# Shaping a nanobody against a RelE/StbE family toxin

The target is a bacterial mRNA interferase toxin of the RelE/StbE family, from a type II toxin-antitoxin system. The binder is a nanobody of 118 residues.

Target sequence: MIKISWDQGFKRVYRKKVKNDDELKSRFWGAVEMFAKDPFQSRLRTHKLTGKLDGLWAFSVSYDCRVIFKFLSKKEILLIDIGGHDEVY

Starting nanobody: EVQLVESGGGLVQPGRSLTLSCAASGFTVRYFVMGWYRQAPGKQRELVAAIDSSGTKYADSVKGRFTISRDNAKNSIYLQMNSLRPEDTALYYCARIFDLDDTEVDVWGQGTQVTVSS

The site is largely helical and mixes aromatic with charged side chains. In the nanobody's first binding loop, CDR1, T28 hydrogen-bonds to target E33, Y31 rests against target M1, E33, A36 and K37, and F32 lies on target W29 and E33. In CDR3, F98 meets target W6, Y14 and W29, and D106 hydrogen-bonds to target Y14 and W29. The same loop pairs D99 and D102 with target K11, and E104 with target K19.

Residues are numbered sequentially along each chain, without an antibody numbering scheme. All structures and outcomes here are computed rather than measured, with each effect drawn from a comparison of predicted interfaces. Each trial mutates the template, meaning the best nanobody so far, and is judged against it.

## The charged residues of CDR3

Trial 1 combines R96W and D99W. In the template, R96 only grazes target W29, while D99 forms a salt bridge with target K11. The pair is predicted to diminish affinity. The variant has no reliably placed complex, so its contacts are unknown. Losing a salt bridge or accommodating bulky indole rings could each be costly, and the two mutations cannot be judged separately.

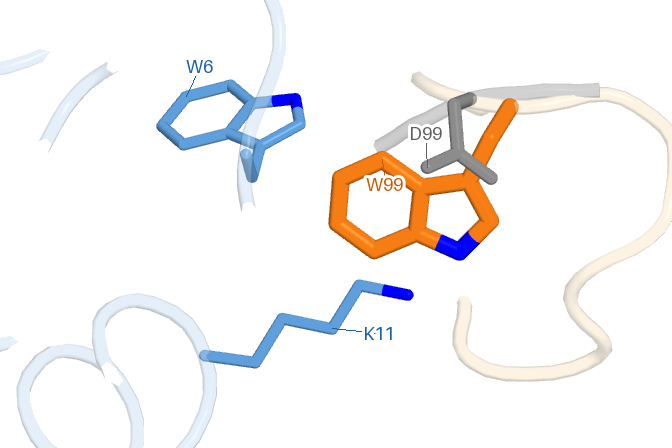
D99W is shown near target W6 and K11, with the old side chain gray, the new one orange and the target's residues blue. Dashes in these pictures mark polar contacts in a single prediction; only those that persist from model to model count as bonds in the text.

Trial 2 makes D106S, shortening an aspartate that hydrogen-bonds to target Y14 and W29 and leans on the latter. Applied to the template, the mutation favors predicted binding, and it is carried forward. Serine stays against target W29 but gives up the hydrogen bonds. A carboxylate is expensive to withdraw from water, so a small neutral group may suit this aromatic surface better even without those bonds.

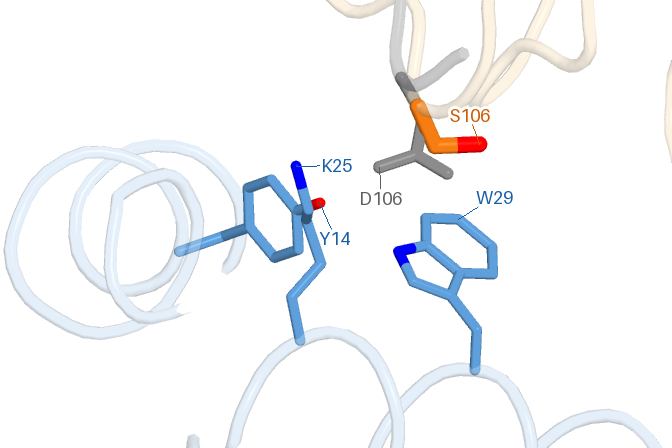
D106S is shown with target Y14, K25 and W29.

Trial 3 makes E104Y. In the current template, E104 lies along target R15 and forms a salt bridge with it. For this variant, we would expect binding to be much weaker than the template's. No dependable binding geometry emerges. The lost charge pair may matter in this particular sequence, but there are no contacts to confirm that reading.

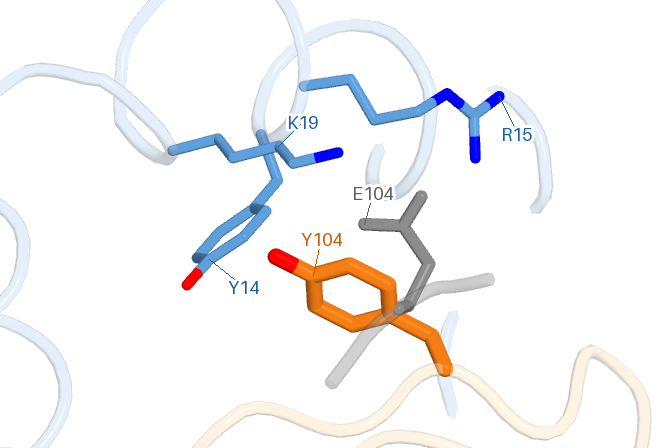
E104Y is shown with target Y14, R15 and K19.

Trial 4 makes R96Y, replacing an arginine that now rests on target W29. The prediction is that this hurts binding badly. The nanobody cannot be placed with confidence. Arginine is long and flexible and can lay its positive charge over an indole ring, an arrangement that a rigid, neutral tyrosine may be unable to replace.

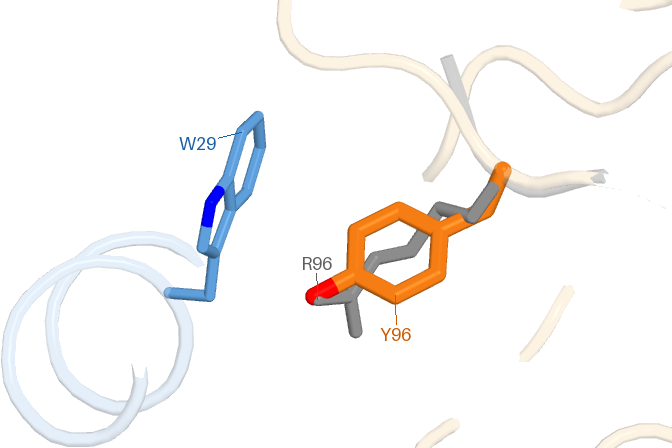
R96Y is shown beside target W29, with the variant laid onto the earlier design's pose.

## The aromatic contacts and CDR1

Trial 5 makes F32L, removing a ring that sits against target W29 and E33. Relative to the template, the variant is predicted to bind worse. Its position on the target is uncertain. Leucine is still hydrophobic, so the loss suggests that the reach or flat face of phenylalanine matters here.

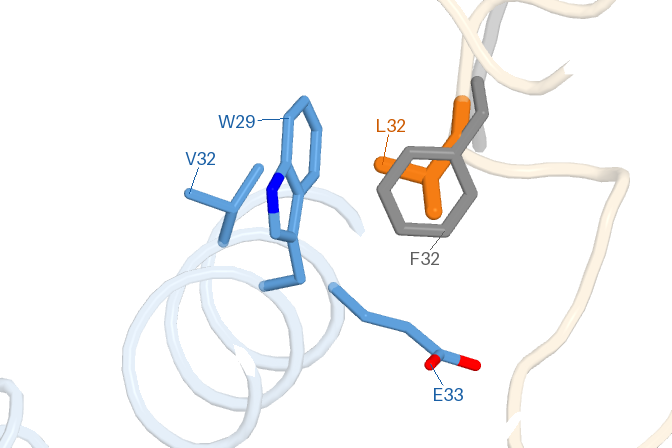
F32L is shown with target W29, V32 and E33.

Trial 6 combines F27R and F98Y. F27 makes only glancing contact with target E33, whereas F98 nestles among target W6, K11, Y14 and W29 and has a backbone hydrogen bond to W6. Together the mutations seem to diminish modelled affinity sharply. No trustworthy arrangement of the complex results. An added hydroxyl may fit poorly at position 98, or arginine may disturb CDR1, and the trial does not distinguish these possibilities.

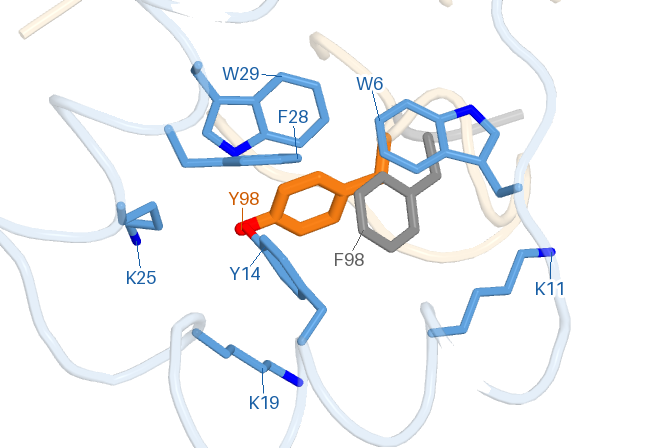
F98Y is shown among target W6, K11, Y14, K19, K25, F28 and W29, with the variant laid onto the earlier design's pose.

Trial 7 makes T28H at a threonine that holds target E33 through backbone and side-chain hydrogen bonds. The mutation is computed to be binding-neutral, and the template keeps T28. Histidine makes the same kinds of bond to target E33, which probably explains why its different shape is tolerated.

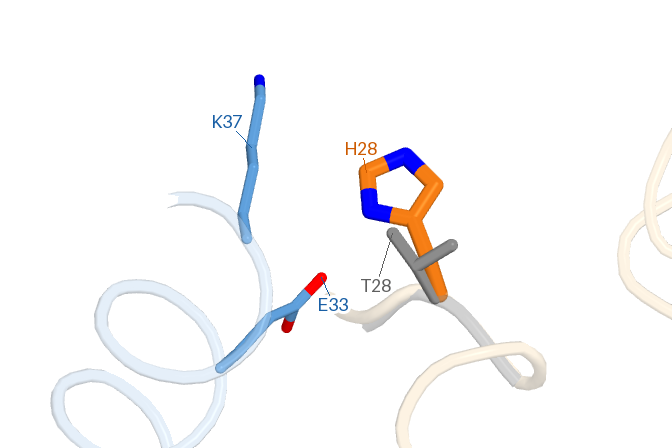
T28H is shown with target E33 and K37.

## CDR2 and the edge of CDR3

Trial 8 makes S53G in CDR2, where the serine just brushes target M1. We would expect this variant to bind on par with the template, and it is not adopted. Glycine has no persistent contact with the target, and elsewhere the binder's E104 stops packing against target R15. Neither difference appears to count for much.

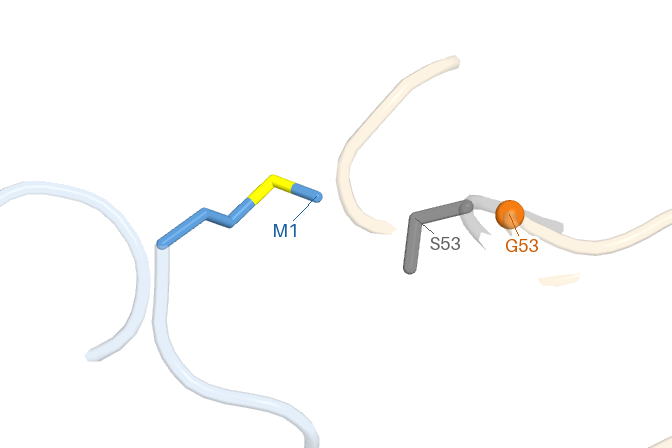
S53G is shown beside target M1.

Trial 9 makes T103V at a CDR3 position with no lasting target contact. The change seems not to matter for predicted binding, so the template stands. Valine does not engage the target either, and its similar size and branching probably let the loop keep its shape.

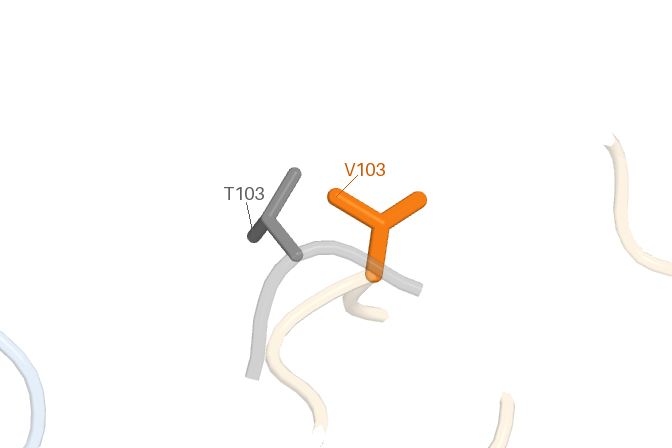
T103V is shown with no target residue close enough to be drawn.

Trial 10 makes S54G, at a CDR2 serine that has no regular partner on the target. Relative to the template, the variant is expected to bind about the same, and it is set aside. Glycine gains no contact. Together with trial 8, this suggests that these serine side chains contribute little.

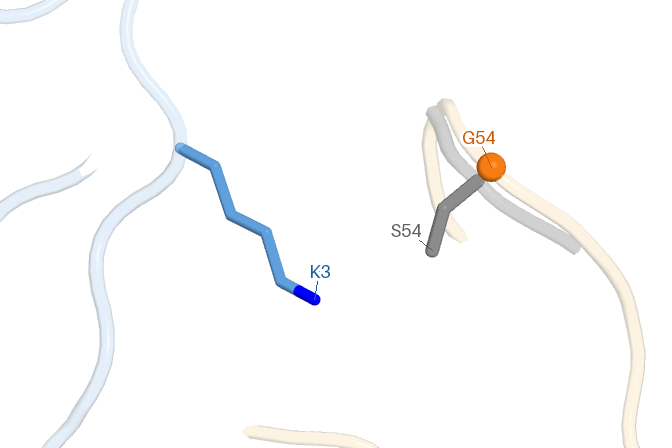
S54G is shown near target K3.

## Around the target's W29

Trial 11 makes R96F, again replacing the arginine that lies on target W29. This mutation is predicted to diminish affinity greatly. As with tyrosine, no well-defined complex is obtained. Every aromatic replacement at position 96 has fared worse, although tryptophan came with a second mutation. The likely requirement is arginine's charge, its flexibility or both.

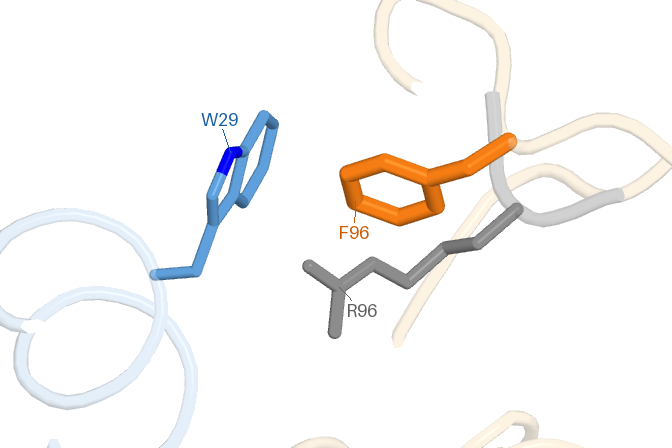
R96F is shown beside target W29.

Trial 12 makes V33T in CDR1, at a valine with no stable contact to the target. Applied to the template, it strongly favors predicted binding, and the template now carries V33T and D106S. Threonine makes no stable contact either, but the neighboring F32 now reaches target V32, and the binder's D102 gains a salt bridge with target R15. The benefit therefore appears indirect. Exchanging a methyl for a hydroxyl may adjust how the loops settle, though the contacts do not show how.

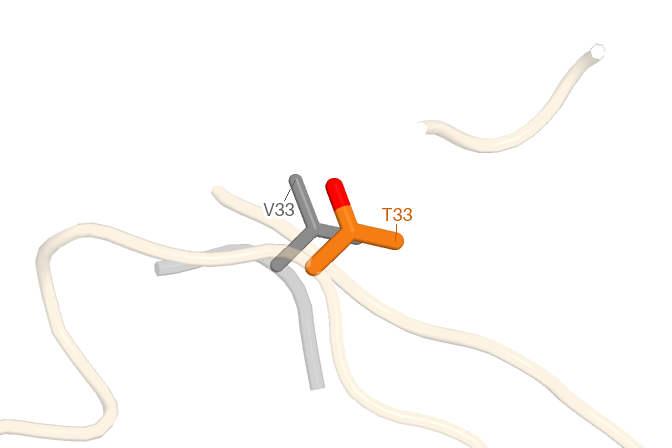
V33T is shown with no target residue near enough to be drawn.

Trial 13 combines F32Y and D99S. F32 lies against target W29, V32 and E33, while D99 touches target W6 and pairs with target K11. For this variant, we would expect much weaker binding than the template's. Y32 remains on target W29 and V32 and hydrogen-bonds to target E33, but S99 loses its hold on the target. The missing salt bridge is a plausible cause, consistent with trial 1, although neither trial changes D99 alone.

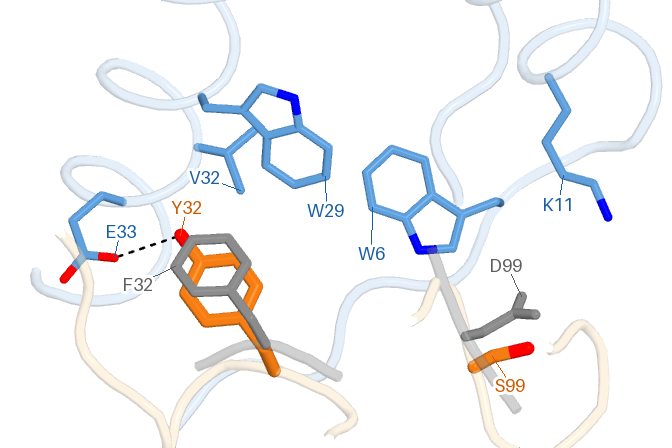
F32Y and D99S are shown with target W6, K11, W29, V32 and E33.

## The target's basic patch

Trial 14 applies E104Y to the template that now contains T33. Here E104 lies against target R15 and K19 and forms salt bridges with them. This time the mutation seems not to matter for predicted binding, and it is not kept. Tyrosine settles against target Y14 and K19, where new packing may offset the lost charge pairs. The contrast with trial 3 shows how much a mutation's effect can depend on the surrounding sequence.

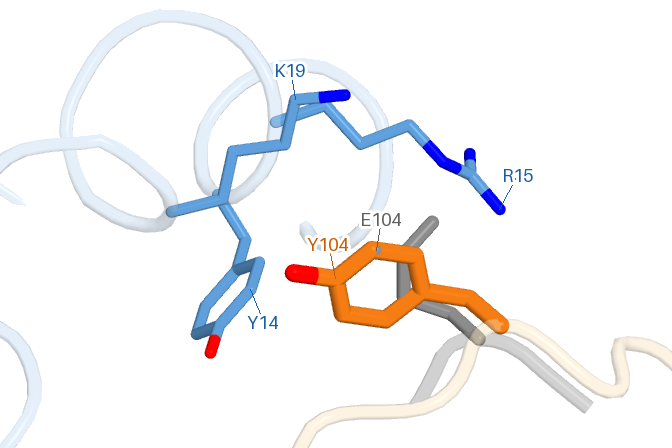
E104Y is shown alongside target Y14, R15 and K19.

Trial 15 combines T28N and D102E. T28 hydrogen-bonds to target E33, and D102 rests on target K11 while forming salt bridges with target K11 and R15. Relative to the template, the variant is predicted to bind far worse. The nanobody shifts, leaving N28 without a steady partner and E102 only skimming target R15 and K19. Also lost are the packing of binder R30 on target M1, that of binder F32 on target V32, and the salt bridge from binder E104 to target R15. Conservative mutations can evidently upset a precise geometry, though the share of each is unknown.

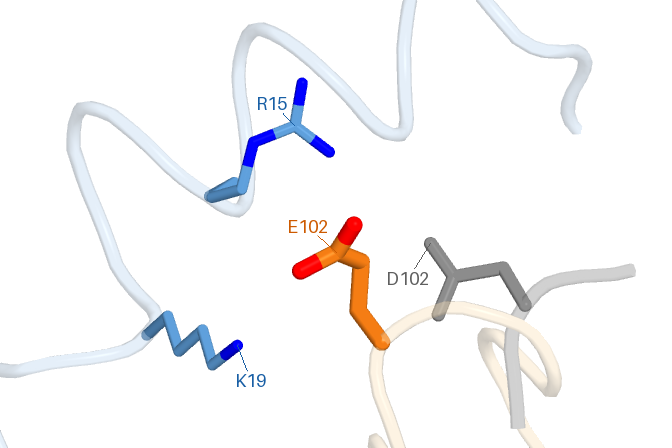
D102E is shown with target R15 and K19, with the old binder laid onto the new pose.

Trial 16 combines E104Y and V105A. E104 pairs with target R15 and K19, while V105 has no sustained target contact. The combination seems to enhance modelled affinity, and both mutations join the template. Y104 lies against target Y14 and K19, as in trial 14, but now also hydrogen-bonds to target Y14. A105 makes no sustained contact. Because E104Y alone is neutral on the same template, V105A makes the difference, perhaps by letting the loop orient the tyrosine better. Whether it would help without Y104 is untested.

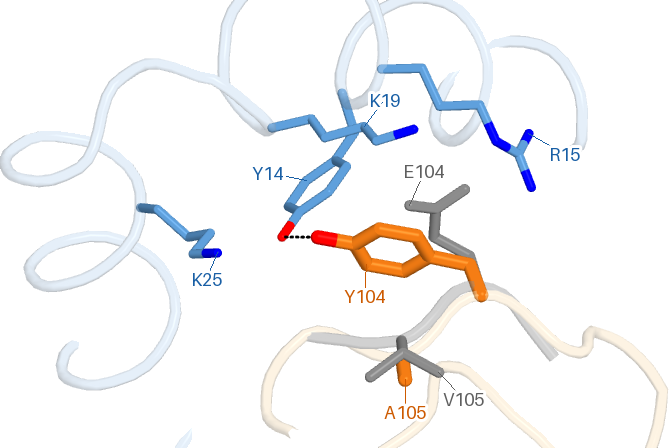
E104Y and V105A are shown with target Y14, R15, K19 and K25.

## The phenylalanines of CDR3 and CDR1

Trial 17 makes F98L, replacing the ring that sits among target W6, K11, Y14 and W29. Applied to the template, it strongly disfavors predicted binding. Leucine keeps the backbone hydrogen bond to target W6 and still meets the aromatic residues, but no longer reaches target K11. Elsewhere, binder D99 leaves target W6, binder Y104 loses its hydrogen bond to target Y14, and binder S106 loses a backbone hydrogen bond to target K25. The phenyl ring probably both fills this space and braces the rest of CDR3.

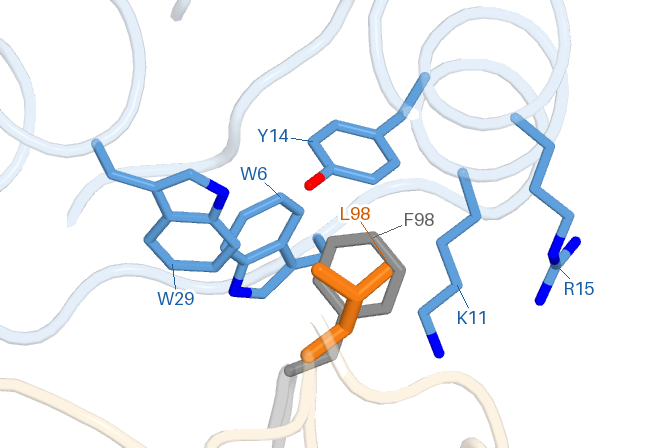
F98L is shown with target W6, K11, Y14, R15 and W29.

Trial 18 makes F27N, at a residue in only faint contact with target E33. We would expect this variant to bind more weakly than the template, which keeps F27. Asparagine gains a backbone hydrogen bond to target E33, but the binder's T28 loses its own bonds to that residue, and D99 comes away from target W6. F27 may serve mainly to hold CDR1 in shape.

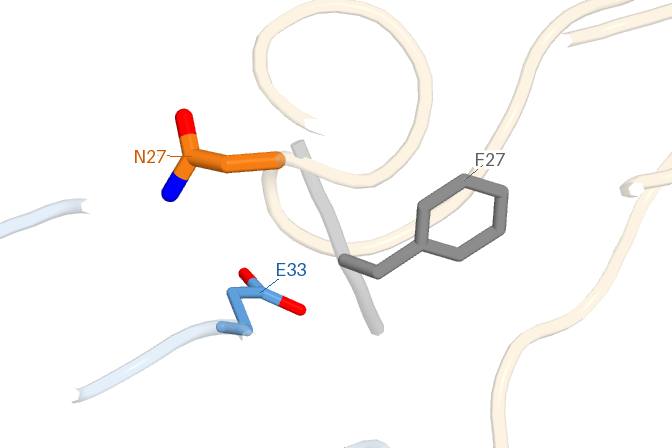
F27N is shown beside target E33, with the old binder laid onto the new pose.

## The interface as a whole

The best design is the template from trial 16, carrying V33T, E104Y, V105A and D106S. It is predicted to bind far better than the starting nanobody, and its interface is modelled with confidence.

Final nanobody: EVQLVESGGGLVQPGRSLTLSCAASGFTVRYFTMGWYRQAPGKQRELVAAIDSSGTKYADSVKGRFTISRDNAKNSIYLQMNSLRPEDTALYYCARIFDLDDTYASVWGQGTQVTVSS

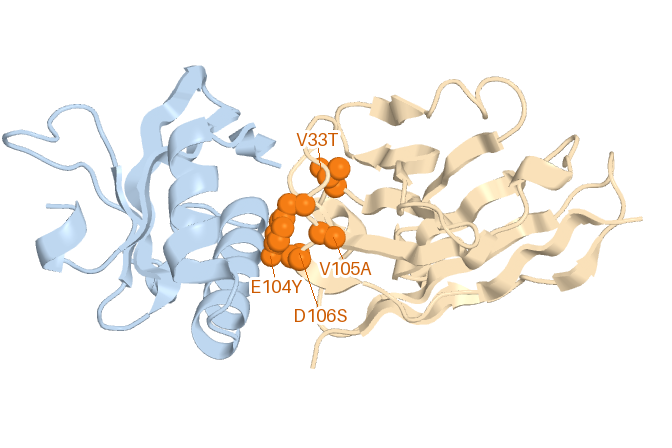
The final complex is shown with the target pale blue, the binder pale orange and the side chains that differ from the start as orange spheres.

The predictions favor a binder that meets the target's aromatic surface with phenylalanines: F98 against target W6, Y14 and W29, and F32 against target W29 and V32. Beside target W29, they prefer arginine at binder position 96 and a small, neutral serine at 106. In CDR1, threonine or histidine at 28 can hydrogen-bond to target E33, while Y31 covers target M1, E33, A36 and K37, although no trial tests it.

Toward the basic patch, the favored design keeps short acidic side chains, with D99 and D102 pairing with target K11 and D102 also with target R15. Tyrosine at binder position 104 is favored when accompanied by T33 and A105, which appear to help without contacting the target themselves.

The predictions argue against aromatic residues at binder position 96, leucine at 32 or 98, and asparagine at 27. They also suggest caution in altering D99 or D102, though that evidence comes only from paired mutations. The changes tried at 53, 54 and 103 are tolerated but offer no expected gain.